The starting design is a 93-residue helical minibinder, modelled against a MoaD/ThiS family protein from a Candidatus Woesearchaeota archaeon. Every structure and binding effect described here is a computed prediction, not a measurement.

Target: MEVELFIEKENRKKMIKLEEGAILKDVLEMVNVNPVTIIASRNNEIILEDDKLNDKDKIKLLSVISGG

Starting design: GEEEEEEEEELEILLEFFENLSEKSFEKFIKKAFEIAQKLDKLKKKKKSKKLDRERKRFRKIFESIMERYGKKYPNVYADYADLYEEVEKILQ

This is the structural model for those sequences.
Amino acid sequence: MEVELFIEKENRKKMIKLEEGAILKDVLEMVNVNPVTIIASRNNEIILEDDKLNDKDKIKLLSVISGG
Amino acid sequence: GEEEEEEEEELEILLEFFENLSEKSFEKFIKKAFEIAQKLDKLKKKKKSKKLDRERKRFRKIFESIMERYGKKYPNVYADYADLYEEVEKILQ
């Protein structure tokens, strides 16, 4: 499956290939983002690290702090 | 000055990010805000900086705006999570 990732702070959009059953944490690890520094949304709904992703999800990462 | 104008533009973009939150998203926002507040508190104890103070104040504005906008819309979440968001407020003051 594949998801679209928008990183707001960098104004950068990436396509991420994932195994079926992947969760948000998997994406954050792939892009080396500390979860505690961001708030994530999927299709305008807030998601947390353990939330399962779906094929063709549009994920936005909002950076709220720079620490860590 | 320009720093204040840039912060207002960032705040406006951030508030669009939280436009039309569902009840579940509001709940998740409060949980995530608590995690972020705890991180800010921990960082403050390790080092003092104007940058961290600015980030805390900016996140406080976001948090307060979201609570004001959605607290009345989703009163059950607001009531159920009172202990949690009160702790967030304490940390972010």

The binder's F17, F18, F29 and I36 cover a hydrophobic surface that includes target I39, I46, L62 and V64. Its S22 and S25 hydrogen-bond to target E45, while E55 holds target S66 in the tail. Each mutant is compared with the parent, the best design so far, and its swaps carry forward only if it becomes the new parent.

On helix 2, K28 salt-bridges target D51, K32 hydrogen-bonds to the target's P35 backbone, and K39 touches target V36 and I65. Does binding get worse or better with K28->W, K32->W and K39->Y?

Result: Far worse, by prediction, with no reliable pose. Three aromatics may be too bulky here, and none can form the salt bridge.

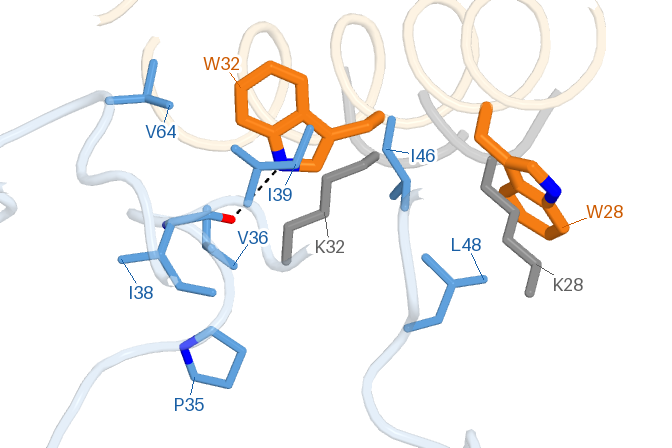
K32->W and K28->W near target P35, I46 and L48, with old side chains gray, new ones orange and target residues blue. Dashes in these pictures mark polar contacts in a single prediction; the text follows the consensus of the predictions, so the two can differ.

Also on helix 2, S25 hydrogen-bonds to target E45 and I46, and I36 rests against target I39, V64 and I65. Do S25->F and I36->W hurt binding?

Result: Yes, predicted binding suffers badly. No dependable placement emerges, perhaps because large rings crowd these sites.

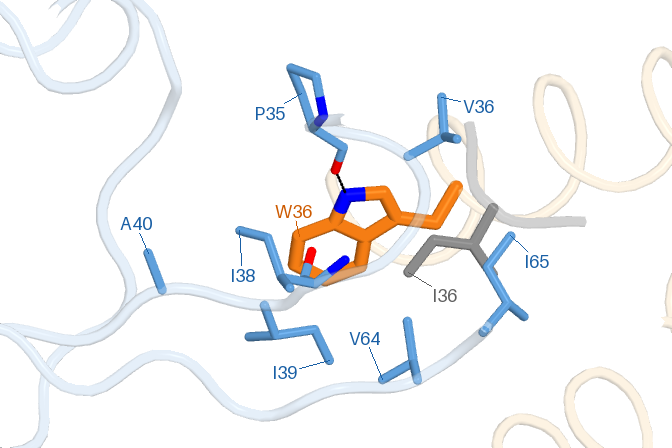
I36->W beside target I39, V64 and I65.

Binder L40 touches target I65. What is the effect of L40->I together with S25->V, at the serine bonded to target E45 and I46?

Result: Strongly negative, as modelled. I40 keeps its contact, while V25 touches the same partners without hydrogen bonds. The missing hydroxyl is the likelier cause, though neither swap is tested alone.

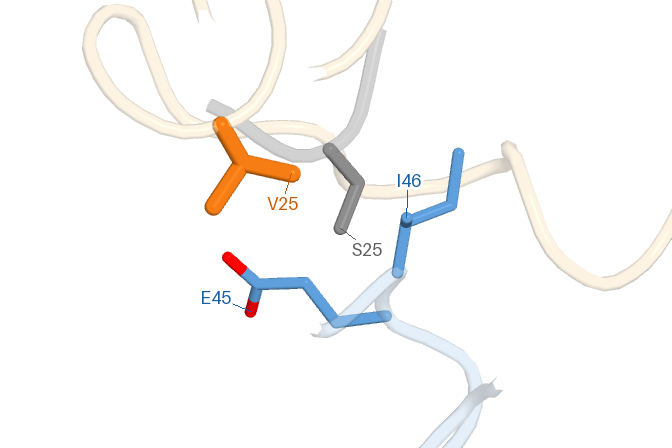
S25->V beside target E45 and I46.

K39 lies against target V36 and I65, and E55 on helix 3 hydrogen-bonds to target S66. What is the outcome of K39->Q with E55->L?

Result: A predicted reduction. Q39 retains only target V36, and L55 merely grazes the tail, suggesting a looser hold there.

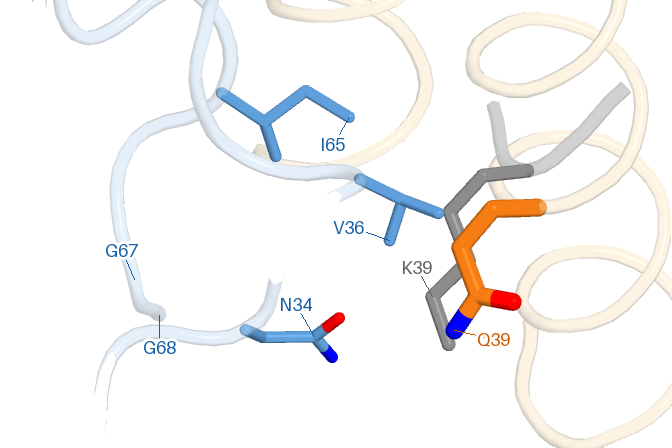
K39->Q near target V36 and I65.

E10 on helix 1 has no steady partner, while K32 meets target P35 and L48. Are E10->R and K32->Q favorable?

Result: Yes, predicted binding improves, and this mutant becomes the parent. R10 salt-bridges target E8 and hydrogen-bonds to the target's S63 backbone. Q32 bonds to the backbone of target P35 and I38, a role suited to an amide that both donates and accepts hydrogen bonds. Either swap could account for the gain.

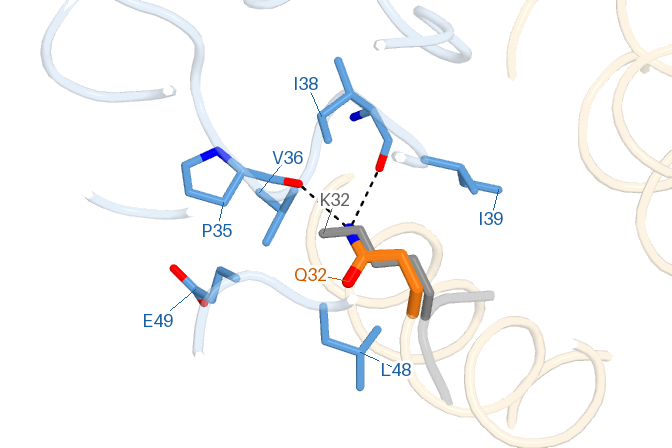
K32->Q beside target P35 and I38.

K28 pairs with target D51, while on helix 3 K51 brushes target S66 and E55 bonds to it. Does a mutant with K28->A, K51->Q and E55->F bind less well than the parent?

Result: Yes, much less well in the prediction. A28 and F55 keep some packing, and Q51 has no steady contact. The lost salt bridge and hydrogen bonds plausibly explain the drop.

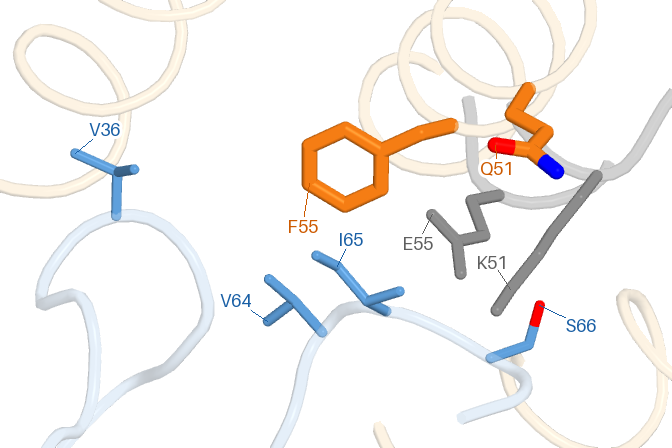
E55->F and K51->Q near target I65 and S66.

F18 on helix 1 covers target I39, I46 and L62, I36 meets target I39, V64 and I65, and R58 on helix 3 bonds to the target's V64 backbone. Is binding worse or better with F18->L, I36->F and R58->L?

Result: It is expected to be far worse. L18 reaches only target I39, F36 trades target I65 for V36, T37 and I38, and L58 loses contact. The hydrophobic center probably fits less well.

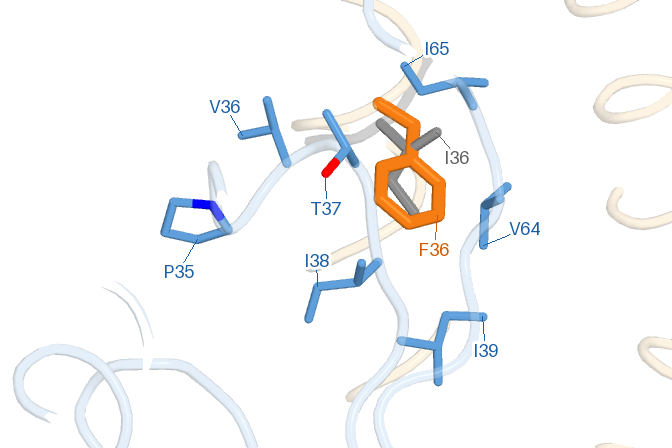
I36->F among target V36, T37, I38 and I39.

R10 engages target E8 and S63, and F17 on helix 1 lies over target S41, K60 and L62. Do R10->E and F17->Y hurt binding?

Result: No, they are essentially neutral in the model, and the parent stays. E10 disengages, while Y17 touches target E8, K60 and L62. Either the arginine's bonds matter little or the tyrosine compensates.

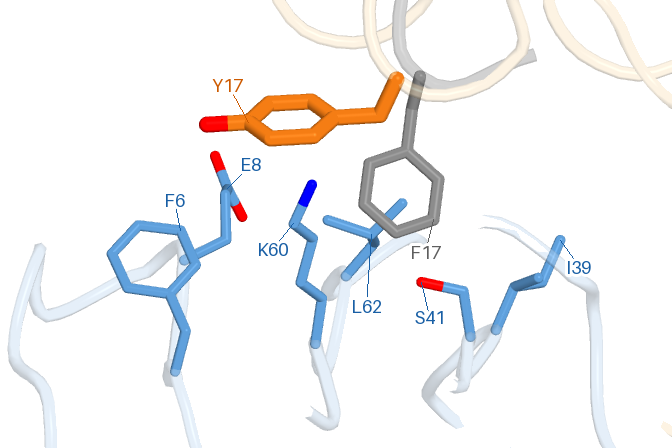
F17->Y near target E8, K60 and L62.

S25 bonds to target E45 and I46, and K39 leans on target V36 and I65. What is the effect of S25->N with K39->H?

Result: Negative, by prediction. N25 bonds to the backbone of target N44 and I46 but no longer to target E45. H39 loses target I65, and R10 loses its polar bonds, so the cost may be shared.

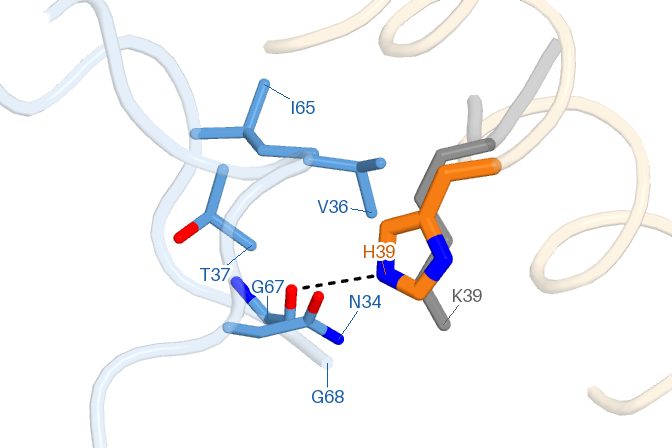
K39->H near target V36 and I65.

R10 bonds to target E8 and S63, nearby L14 touches target L62, and I36 meets target I39, V64 and I65. What comes of R10->T, L14->W and I36->W?

Result: A large reduction in computed binding. T10 hardly reaches the target, though W14 adds contacts with target S63 and V64. Like F36 earlier, W36 loses target I65, suggesting that a ring fits poorly here.

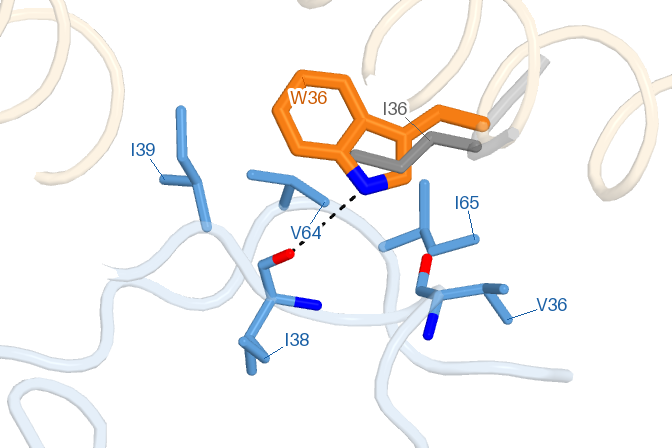
I36->W among target V36, I38, I39 and V64.

K28 pairs with target D51, its neighbor F29 covers target I39 and I46, and I36 also touches target I39. Are K28->Y, F29->E and I36->V favorable?

Result: No, they are predicted to be very unfavorable, and the pose is uncertain. Placing a charge against two isoleucines is one likely problem.

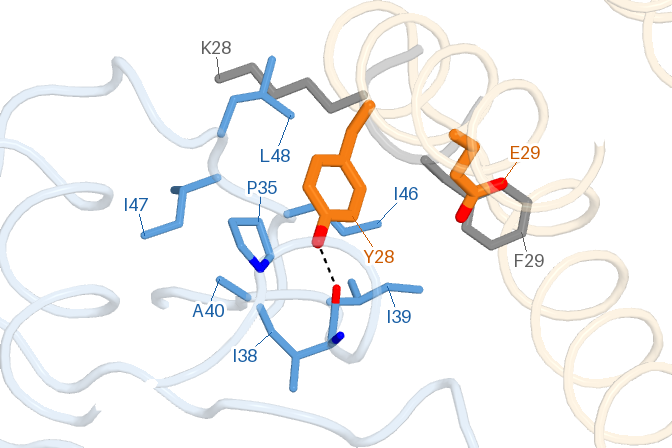
K28->Y and F29->E near target I39, I46 and L48.

F18 sits on target I39, I46 and L62, and R58 bonds to target V64. Do F18->Y and R58->M weaken binding?

Result: No, modelled binding is about the same, and the parent stays. Y18 keeps the ring's contacts while M58 has no steady partner, so the arginine's hydrogen bond seems dispensable.

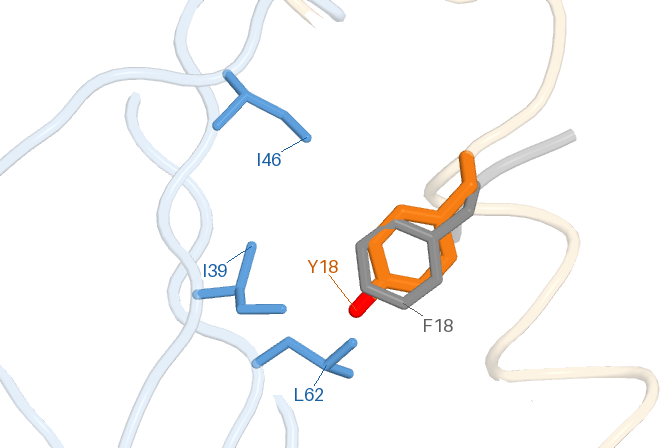
F18->Y against target I39, I46 and L62.

On helix 3, E55 holds target I65 and S66, and F59 touches target V64. Does binding get worse or better with E55->A and F59->Y?

Result: Far worse, by prediction, with no trustworthy pose. Alanine's side chain cannot hydrogen-bond, and the tyrosine hydroxyl may suit a nonpolar site poorly.

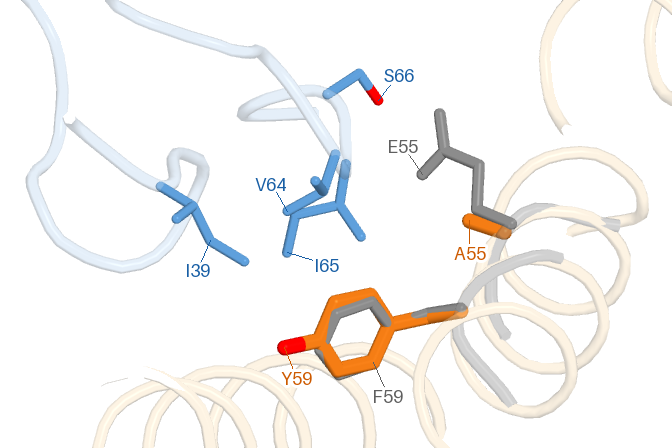
E55->A and F59->Y laid onto the parent's pose, near target V64, I65 and S66.

R10 pairs with target E8, E55 bonds to target S66, and F59 meets target V64. Do R10->L, E55->Q and F59->Y hurt binding?

Result: Yes, computed binding suffers greatly. L10 and Y59 touch target V64, and Q55 keeps only the backbone bond to target S66. Weaker polar anchoring or the added hydroxyl could be responsible.

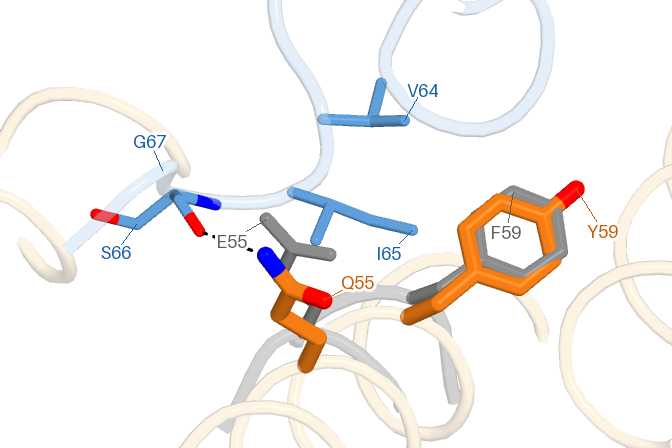
E55->Q and F59->Y near target V64 and S66, with the parent laid onto the new pose.

F29 covers target I39 and I46, K51 brushes target S66, and F59 rests on target V64. What is the effect of F29->A, K51->Q and F59->Y?

Result: Strongly negative, as predicted. Q51 bonds to the target's G67 backbone and Y59 keeps its contact, but A29 scarcely reaches target I46, and I36 loses target I39 and V64. Removing the ring probably hollows out the center.

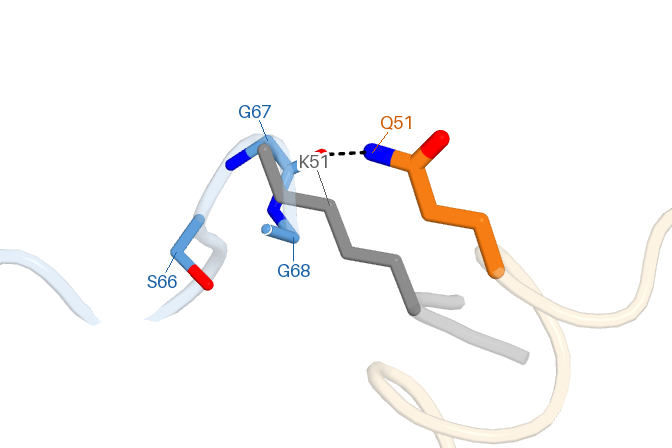
K51->Q near target S66, G67 and G68.

S22, in the loop after helix 1, bonds to target E45, while K51 grazes target S66. What is the outcome of S22->H with K51->N?

Result: A large predicted reduction. Neither new residue holds a contact, and S25 also loses its bond to target E45. Histidine may disrupt a site suited to small hydroxyl side chains.

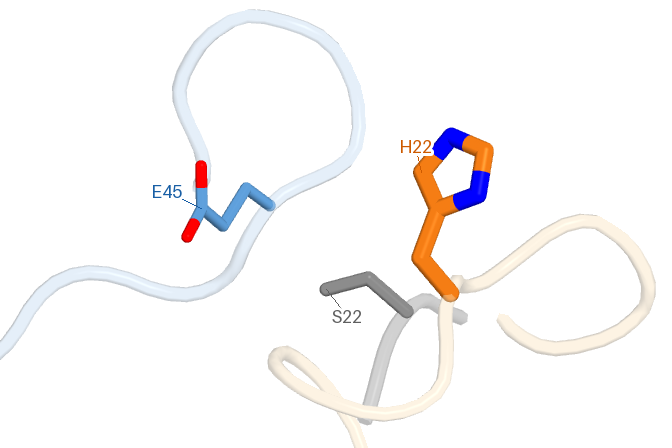
S22->H beside target E45.

I13 on helix 1 grazes target E8, F17 covers target S41, K60 and L62, and E35 on helix 2 brushes target V36. Are I13->F, F17->E and E35->K favorable?

Result: Yes, expected binding improves, and this mutant becomes the parent. F13 spreads over target F6, E8, K60 and L62. E17 hydrogen-bonds to target S41 and N44 and salt-bridges target K60, while K35 pairs with target E49. Broader packing and complementary charges probably help, though no swap is isolated.

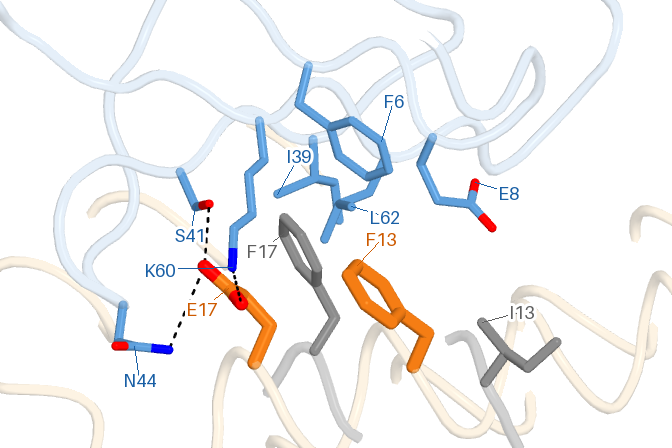
F17->E and I13->F near target F6, S41, N44 and K60.

E17 now bonds to target S41, N44 and K60, and S22 to target E45. Does a mutant with E17->W and S22->H bind less well?

Result: Yes, less well in the model. W17 packs without polar bonds, H22 again finds no steady partner, and F13 loses target F6 and K60. Added bulk apparently cannot replace the polar network.

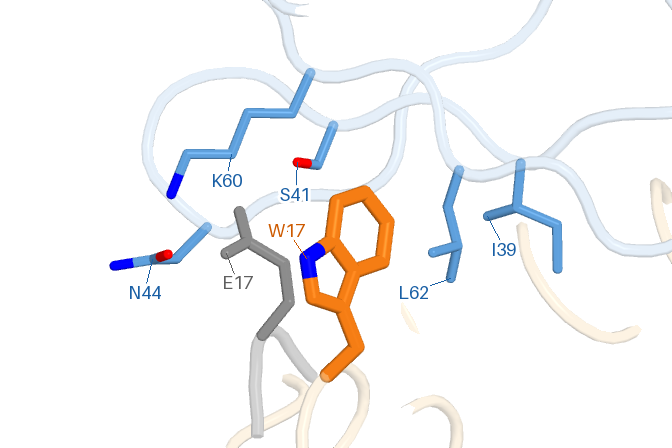
E17->W near target S41, N44 and K60.

The best design carries E10->R, I13->F, F17->E, K32->Q and E35->K. It is predicted to bind far better than the start, with a confidently modelled interface.

Final design: GEEEEEEEERLEFLLEEFENLSEKSFEKFIKQAFKIAQKLDKLKKKKKSKKLDRERKRFRKIFESIMERYGKKYPNVYADYADLYEEVEKILQ

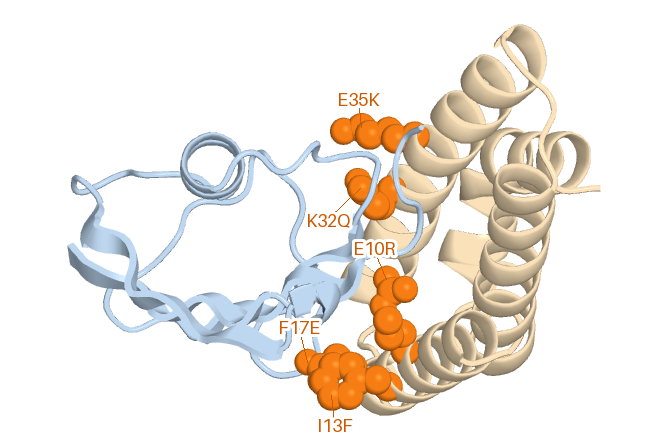
The final complex, with the target pale blue, the binder pale orange and side chains that differ from the start as orange spheres.

The predictions favor a hydrophobic center of binder F18, F29, I36 and F59 over target I39, I46, L62 and V64, extended by a ring at binder position 13. Tyrosine appears tolerated at 18, and R58 seems optional. Around this center they favor matched polar groups: small S22 and S25 at target E45, Q32 at the exposed backbone, E55 at target S66, and E17, K28 and K35 opposite target K60, D51 and E49. R10 pairs with target E8 but may be less essential.

On the binder, the predictions argue against rings at 36, tyrosine at 59, losing the ring at 29, and replacing S22, S25, K28, K39 or E55. Each caution comes from combined swaps, so the blame at any one position remains an inference.